# Mutating a minibinder against TusC

The target was the sulfurtransferase complex subunit TusC.

Target sequence: MKKIAIVITSPPHGTAKGREALDAALSLSDLNEVSLFFIGDGIYHLLPNQQPDKILARDYIVTFGVLELYDIEQCYICENDMINLPEGNRVIPVITLDQNTFSLKLHQSDHILTF

Starting binder sequence: PSERIRRLAARMRRILQRLREEAEELGEPVSVTLYDKDGNELARLTMNPDIVYSDEDIDDFLDAFEDVLRDLQS

The predicted pose of the binder on its target:
């Protein structure tokens, strides 16, 4: 089965790129194995209550919760980025990989779509 | 599979149109890029807020996106 990786590099606030990446992932999951890779400021999508306007941010973050319903369970972050996240609840389950394994997983995808 | 590819491309078109609107609203460029597994760029759409775009730029990206979808289905 061929795979497509969706890379999210932008923060959850100030832009809708993360929401559009989610829309793309859900759309592609019908026909393809989809995985998500959170890089840089993208890792902040994993945190609850990040915004002064937290109602909008919370609704957006809850929308990520539908990934499990579409059988998208391959959500990855690099352990080097984990030090930038506070300990606590994540809004979705994520798989933490060391840098080499993260890179290998990304390049095992047949195609990569970066937002 | 042709119908499903067409449907996915239509959804991607709407995504790209919304991102173009965001670039105009924020006054900042927005970019979406496709790569192969080796990291080679297959297509890039950069939506610069200072440029009036036609749908032709989106159509070109979608042609590349459809090729990716056909490869994923093979």
């Amino acid at each position: 089965m061929k795979k497509i990786a969706i890379v999210i590099t932008s923060p959850p606030h100030g832009t809708a790129k993360g929401r559009e990446a989610l829309d793309a992932a859900l759309s592609l999951s019908d026909l393809n194995e989809v995985s998500l890779f959170f890089i840089g400021d993208g890792i902040y999508h994993l945190l609850p209550n990040q915004q002064p306007d937290k109602i909008l941010a919370r609704d957006y973050i809850v929308t990520f919760g539908v990934l499990e319903l579409y059988d998208i369970e391959q959500c990855y972050i690099c352990e080097n980025d984990m030090i930038n996240l506070p300990e606590g609840n994540r809004v979705i389950p994520v798989i933490t990989l060391d840098q080499n394994t993260f890179s290998l997983k990304l390049h095992q995808s047949d195609h990569i779509l970066t937002f | 599979p042709s119908e499903r590819i067409r449907r996915l491309a239509a959804r991607m078109r709407r995504i790209l149109q919304r991102l173009r609107e965001e670039a105009e609203e924020l006054g900042e460029p927005v970019s979406v890029t496709l790569y192969d597994k080796d990291g080679n760029e297959l297509a890039r759409l950069t939506m610069n807020p200072d440029i009036v775009y036609s749908d032709e730029d989106i159509d070109d990206f979608l042609d590349a996106f459809e090729d990716v979808l056909r490869d994923l289905q093979s």

All structures and effects on binding described here were computed by prediction, not measured at the bench.

## The first helix and the pairing strand

Trial 1 was I15Y+S31V+T33Y. On the binder's first helix, I15 lay against target E20, D23 and A24. On its first strand, S31 grazed target T114 and F115, while T33 paired with T114, backbone to backbone. With these mutations in place, predicted binding fell. The variant could not be placed reliably on the target. Tyrosine may have been too bulky at position 15, but its effect could not be separated from the strand changes.

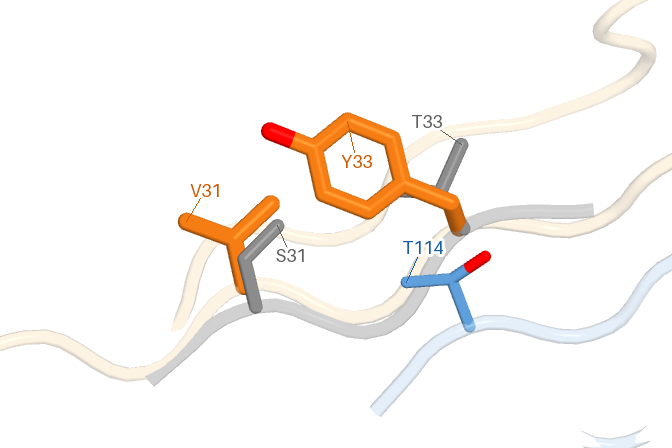
T33Y and S31V overlaid on the earlier pose near target T114, with old side chains gray, new ones orange and target residues blue. Throughout, dashed lines are the polar contacts of just the one model drawn; the description keeps to bonds found in a majority of the models.

Trial 2, M12Y+F65N+Q73V, involved both binder helices. M12 lightly touched target A24 and L113, F65 brushed target L28, and Q73 rested on target L31. Once mutated, the binder was predicted to hold the target more loosely than the starting design did. Its pose was uncertain. M12 and F65 may have supported the binder's own core, where a polar asparagine would be a poor substitute for phenylalanine.

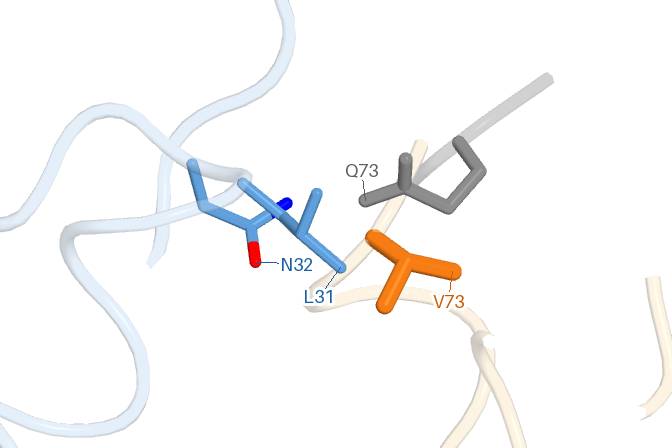
Q73V overlaid on the earlier pose, beside target L31 and N32.

Trial 3 made R11N+L26T in the first helix, where R11 leaned on target S27 and L26 only just reached target G14. Basically, the pair pushed predicted binding downward. No dependable complex emerged, though asparagine plausibly lacked the reach that brought arginine to S27.

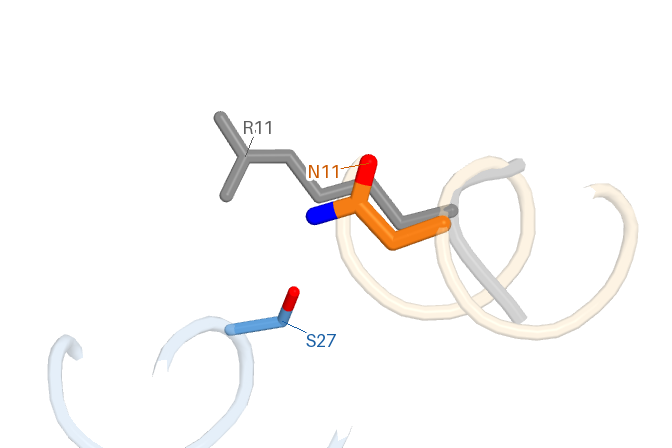
R11N overlaid on the earlier pose, opposite target S27.

Trial 4 was M12W+L34I+K37G. Binder M12 skimmed target A24 and L113, L34 sat against L113, and K37 lay along target D110, sharing a backbone hydrogen bond with it. The prediction marked this variant as likely looser than the running best. Its contacts were unresolved. Glycine could have loosened the backbone facing D110, or either hydrophobic replacement could have fitted poorly around L113.

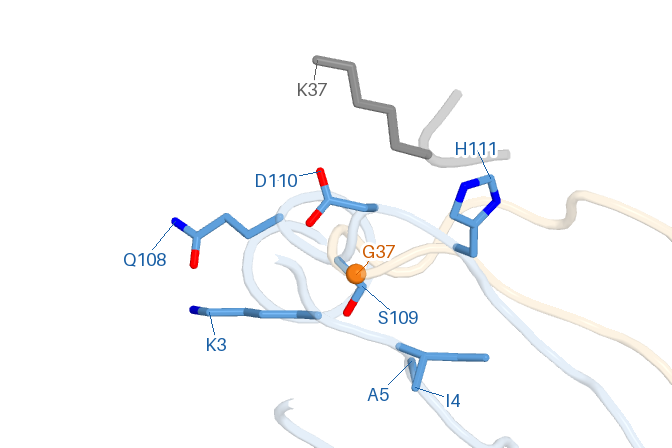
K37G overlaid on the earlier pose, near target S109, D110 and H111.

Trial 5, L8W+I15K, replaced two aliphatic residues of the first helix. L8 nestled among target S27, L28 and L31, and I15 covered target E20, D23 and A24. With both in place, computed binding dropped, and no clear binding mode remained. Lysine might seem a natural partner for those acids, but binder R18 already paired with both, and position 15 may have served mainly as compact packing. The tryptophan could equally have crowded its site.

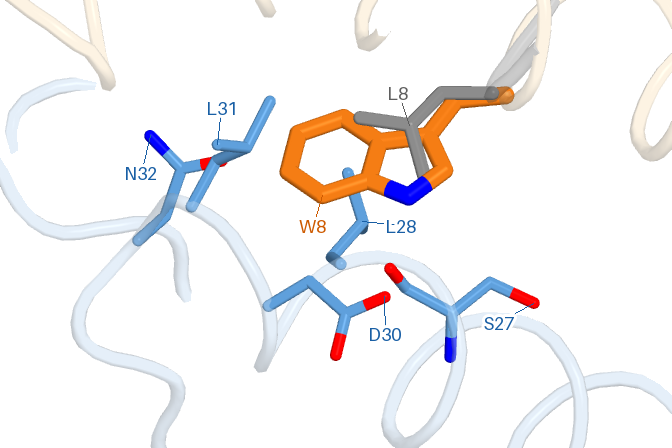
L8W overlaid on the earlier pose, among target S27, L28 and L31.

## The strand and the ends of the helices

Trial 6 combined V32S+Y35V+Q73V. Binder V32 contacted target L113 and F115, Y35 met target I112 through both packing and backbone pairing, and Q73 touched target L31. Once these were introduced, the modelled binder held on more loosely. The pose was unreliable, but serine at position 32 would have offered less nonpolar surface to two hydrophobic partners.

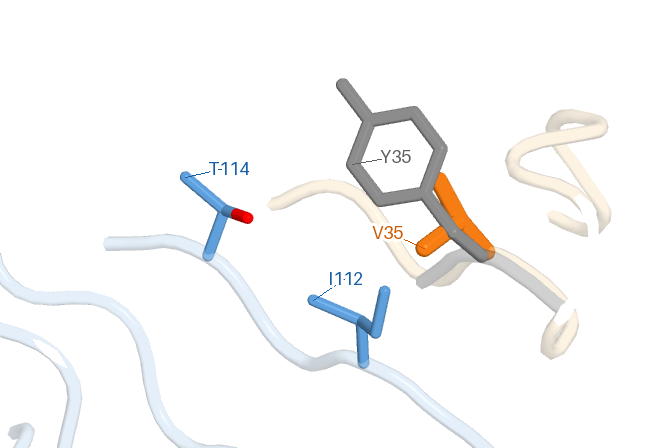
Y35V overlaid on the earlier pose, alongside target I112 and T114.

Trial 7 was L26M+L34F+S74N. Binder L26 grazed target G14, L34 rested on target L113, and the terminal S74 hydrogen-bonded to target K2. In essence, the set moved predicted binding down. There was no trustworthy structure to inspect; one possibility was that a rigid ring fitted against L113 less well than leucine.

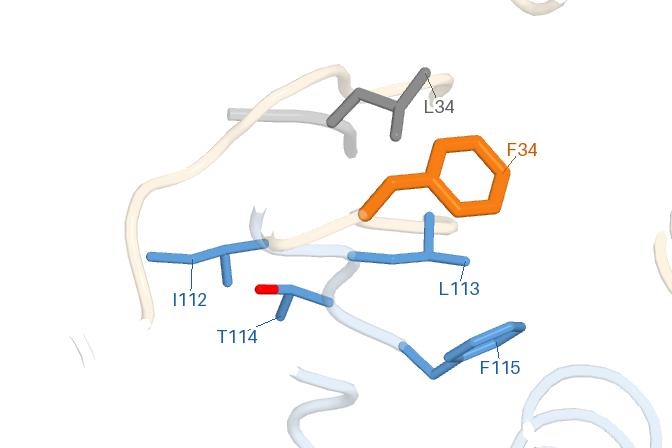
L34F overlaid on the earlier pose, facing target I112 through F115.

Trial 8, I15R+Q73W, changed the isoleucine over target E20, D23 and A24 and the glutamine beside target L31. This binder was computed to be likely weaker than the running best, and its placement stayed in doubt. Tyrosine, lysine and arginine at position 15 had now all accompanied losses, suggesting a preference for a compact hydrophobe, although none was tested alone.

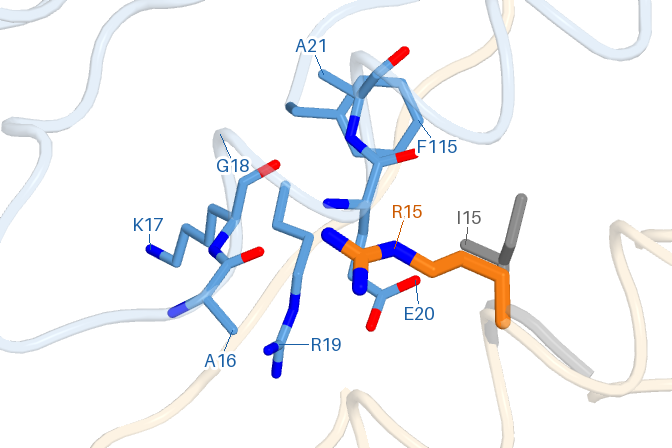
I15R overlaid on the earlier pose, near target K17, E20 and F115.

Trial 9 made L26S+Q73W, altering the binder's marginal contact with target G14 and its packing against target L31. With these substitutions, expected binding declined. No convincing pose was available to explain why. Tryptophan at position 73 was shared with the previous trial, but either mutation could have been responsible.

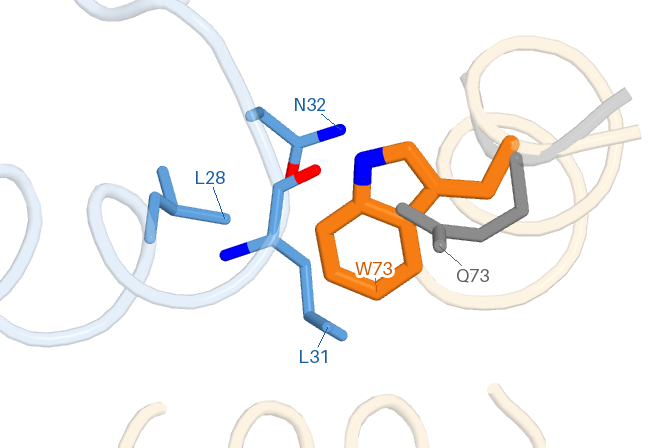
Q73W overlaid on the earlier pose, beside target L28, L31 and N32.

Trial 10 was R4F+M12A. Near the binder's N-terminus, R4 lay against target L31, while M12 sat at the fringe of target A24 and L113. Once the pair was installed, the predicted grip loosened. The complex was poorly defined. Alanine might have left a cavity, or phenylalanine might have suited the helix end less well than a flexible, charged residue.

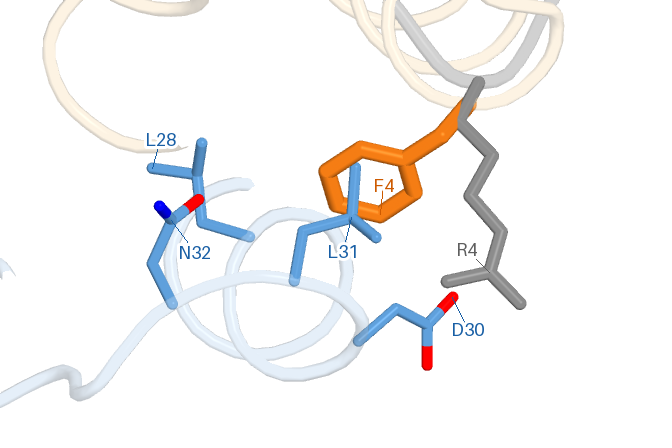
R4F overlaid on the earlier pose, near target L28, D30, L31 and N32.

Trial 11, still built on the starting design, was R4K+E28V. Binder R4 touched target L31, and the loop residue E28 had no persistent target partner. Basically, the pair pushed predicted binding sharply upward, and this variant became the running best. K4 kept the contact with L31 and formed a salt bridge with target D30, while binder Y35 gained a backbone hydrogen bond to target H111. Lysine seemed suited to this spot, offering methylenes to the leucine and a charge to the aspartate. However, E28V also removed a negative charge and could have altered the loop, so neither mutation could take sole credit.

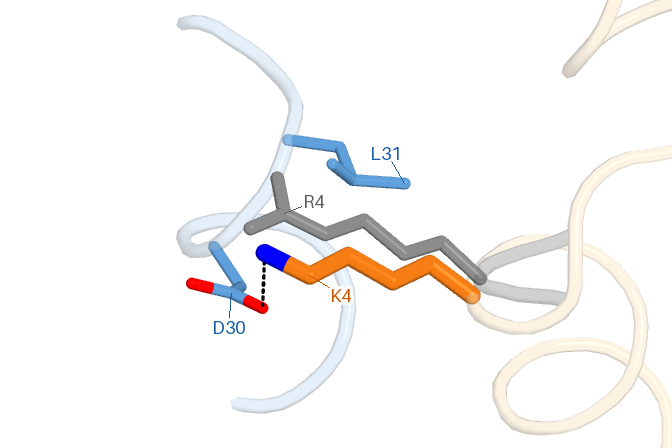
R4K with target D30 and L31.

## Around the target's T15 loop and terminal strand

Trial 12 added E22D+L34Y+L42F to the design carrying R4K+E28V. Binder E22 lay against target T15 and A16, hydrogen-bonding to T15 and to the A16 backbone. L34 contacted target L113, and L42, on the second strand, brushed target H111. With these mutations in place, predicted binding fell steeply, leaving no credible pose. Aspartate, one methylene shorter, may have missed the hydrogen bonds, and position 34 had again received an aromatic ring.

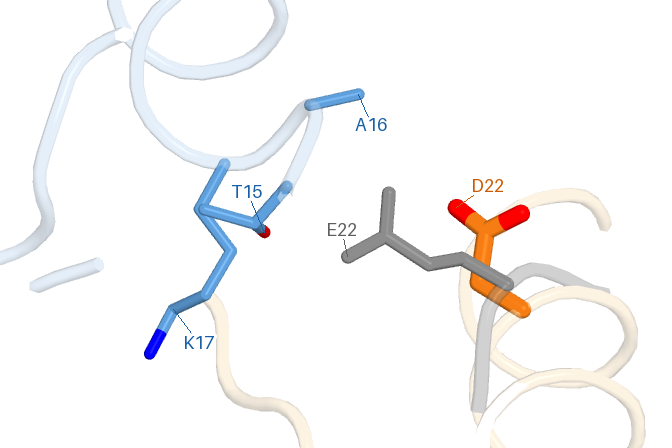
E22D overlaid on the earlier pose, at target T15, A16 and K17.

Trial 13 was R11N+V30P. Binder R11 met target S27, and V30, early in the pairing strand, leaned on target K17. Once so changed, the binder was expected to bind far more loosely. Its new contacts could not be assigned with confidence. Proline lacks an amide hydrogen and could have distorted the strand, while R11N had now appeared in two losses.

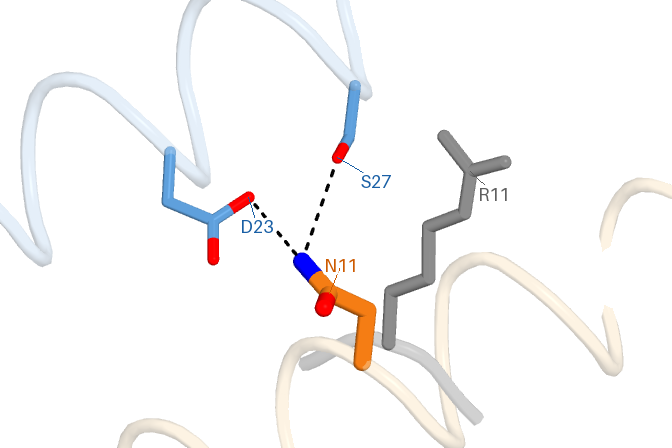
R11N with target D23 and S27.

Trial 14 made S31E+Q73M. In the running best, S31 skimmed target K17, T114 and F115, and Q73 hydrogen-bonded to target N32. Overall, the pair left predicted binding about where it was, and was not kept. E31 stayed peripheral, forming no salt bridge with K17, and M73 settled against target L31. Binder L72 gained a backbone hydrogen bond to N32, while Y35 lost its bond to target H111. These exchanges may have cancelled out, or each may have mattered little.

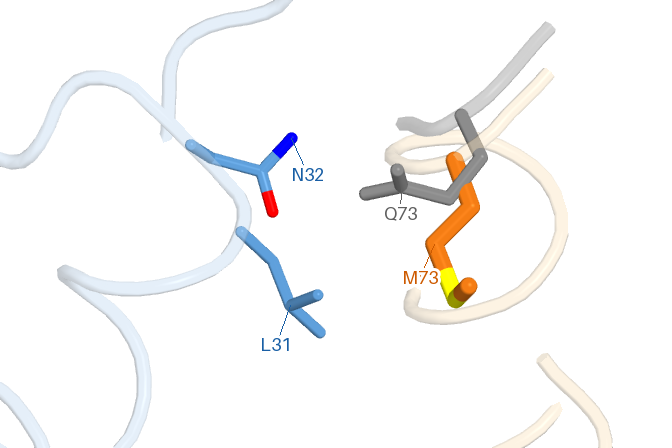
Q73M with target L31 and N32.

Trial 15 was I5Y+V32W+V68T. Binder I5 had no consistent target contact, V32 sat against target F115, and V68, on the second helix, against target H111. The prediction put this variant far below the running best, without a settled pose. Serine and tryptophan at position 32 had both accompanied losses, which suggested a need for a modest hydrophobe, though the other mutations might have disturbed helix packing.

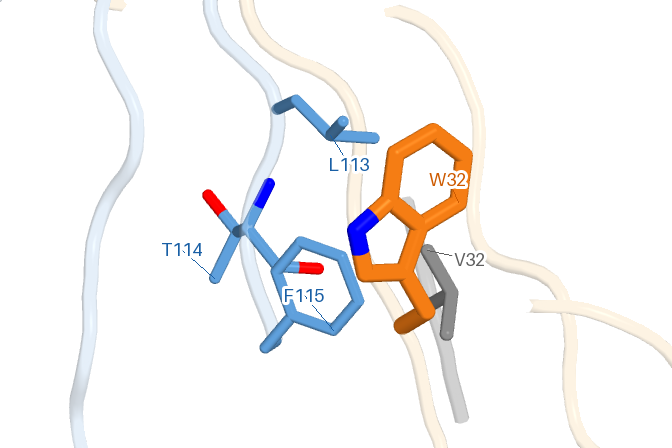
V32W overlaid on the earlier pose, facing target L113, T114 and F115.

Trial 16, R11H+L34G, replaced the binder residues lying on target S27 and L113, respectively. With both in place, computed binding dropped a long way. The docking was uncertain, but glycine would have removed the side chain covering L113, and it generally favors strands poorly. Histidine may also have lacked arginine's reach.

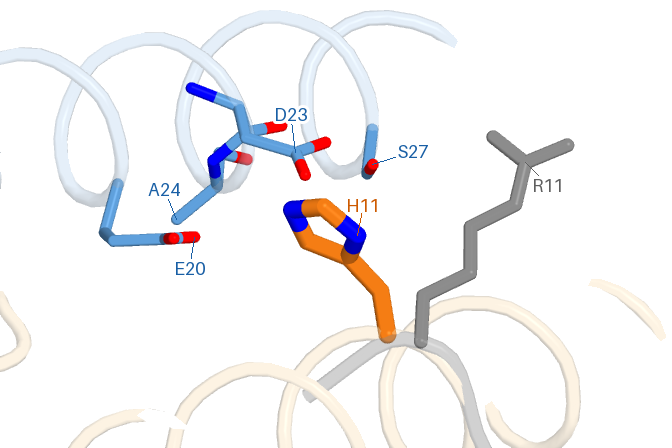
R11H overlaid on the earlier pose, near target E20, D23, A24 and S27.

## The strand end beside target D110

Trial 17 was L26T+Y35S+D36H. Binder L26 grazed target G14. Y35 packed against and paired with target I112, and made a backbone hydrogen bond to target H111. D36 lightly touched target D110, H111 and I112. Once these were adopted, the binder was predicted to bind more tightly, and it became the running best.

S35 retained only the backbone pairing with I112, T26 had no lasting target contact, and H36 remained marginal. The gains appeared next door, where binder K37 now rested on target S109 and formed a salt bridge with D110. Removing the acid at position 36 may have eased repulsion from D110 and freed the lysine to engage it, although the three mutations were not separated. L26T had also appeared in trial 3, which cast further suspicion on R11N there.

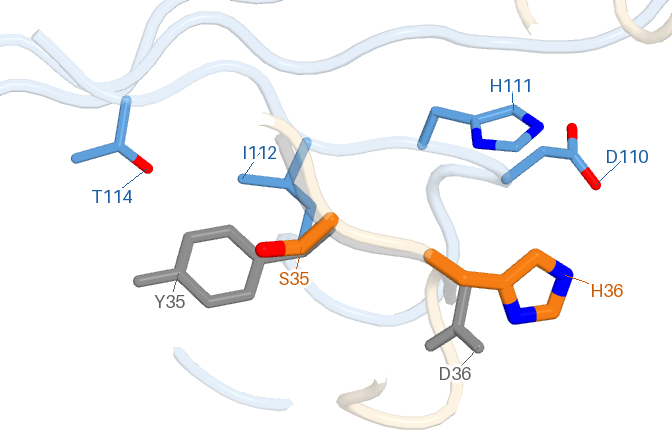
Y35S and D36H with target D110, H111, I112 and T114.

Trial 18 added S31E+S35H+I51V to that design. Binder S31 brushed target K17, T114 and F115, S35 paired with target I112, and the loop residue I51 had no stable target partner. Basically, predicted binding stayed put, and the mutations were not carried forward. H35 preserved the pairing, E31 remained peripheral and V51 found no partner. Elsewhere, binder Q73 hydrogen-bonded to the backbone of target L31, and K4 regained its salt bridge with target D30, which had lapsed in the running best. The level result suggested that these added bonds were worth little on balance.

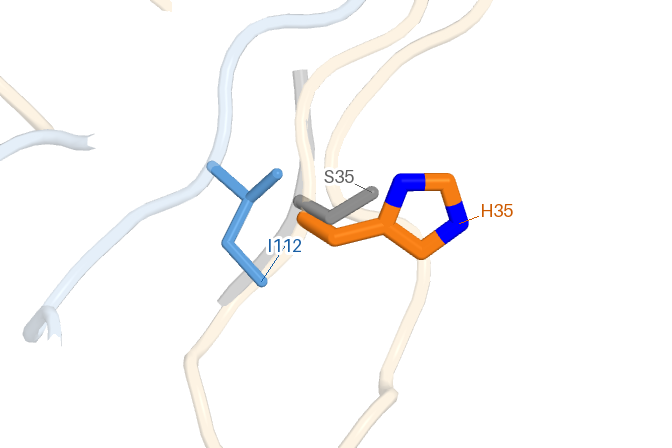
S35H with target I112.

Trial 19 was R7L+S35N+K37N. Binder R7 made no regular target contact, S35 paired with target I112, and K37 lay on target S109 and D110, holding the latter by a backbone hydrogen bond and a salt bridge. The variant was predicted to be about on par with the running best, which stayed unchanged. L7 remained out of steady contact and N35 kept the pairing. N37 lost the salt bridge but retained the other contacts, adding packing against target H107 and hydrogen bonds to the H107 and S109 backbones. Binder K4 again bridged to target D30. The new polar contacts may have compensated for the lost charge pair.

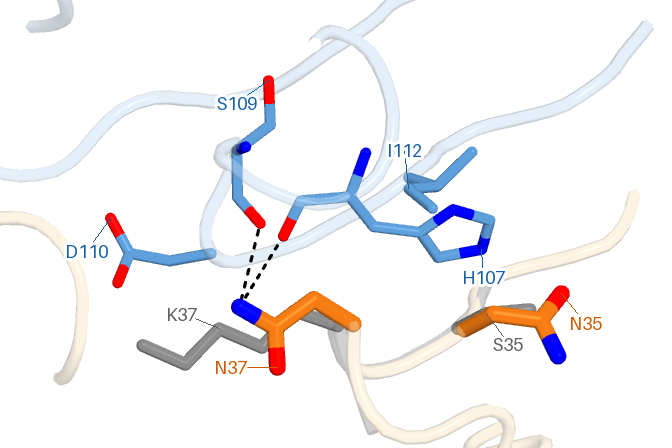
K37N and S35N with target H107, S109, D110 and I112.

## The whole interface

The best design overall came from trial 17. It carried R4K+L26T+E28V+Y35S+D36H and was predicted to bind far better than the start, with a confidently modelled interface.

Final binder sequence: PSEKIRRLAARMRRILQRLREEAEETGVPVSVTLSHKDGNELARLTMNPDIVYSDEDIDDFLDAFEDVLRDLQS

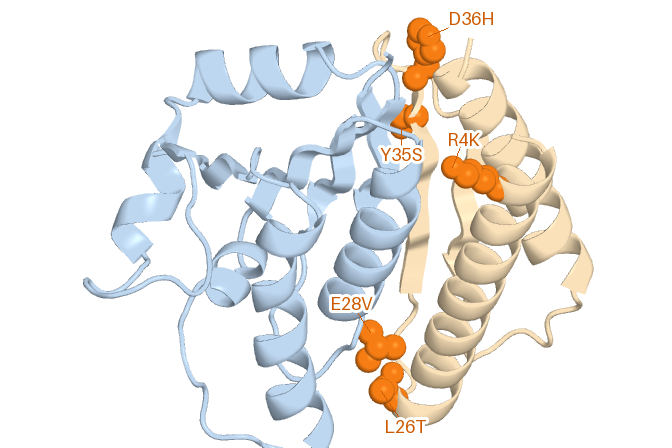
The final complex, with the target pale blue, the binder pale orange and side chains that differ from the start as orange spheres.

The predictions favored a binder that paired with the target's terminal strand, joining the backbones of binder positions 33, 35 and 37 to target T114, I112 and D110. Binder V32 and L34 supplied aliphatic packing against target F115 and L113. Position 35 needed no tyrosine, accepting serine, histidine or asparagine. Lysine or asparagine served at 37, and the best design had no acid at 36.

Along the first helix, the favored pattern was lysine at 4 near target D30 and L31, hydrophobic L8, I15 and L19 against the target helix, and long polar residues alongside: R11 to target S27, R18 to target E20 and D23, and E22 to target T15 and A16. At the binder's other end, F65, V68 and L72 provided packing around target L28, H111 and I4, and D71 paired with target K2. Binder R18, L19, D71 and L72 were never varied, so their roles rested on modelled contacts alone.

The predictions disfavored variants with bulky or charged replacements at binder positions 8 and 15, shorter side chains at 11 and 22, proline at 30, or any of the tested substitutions at 12, 32 and 34. Because mutations always came in groups, these were tendencies rather than isolated effects. Both predicted gains left the central hydrophobic contacts intact and changed residues around their edges.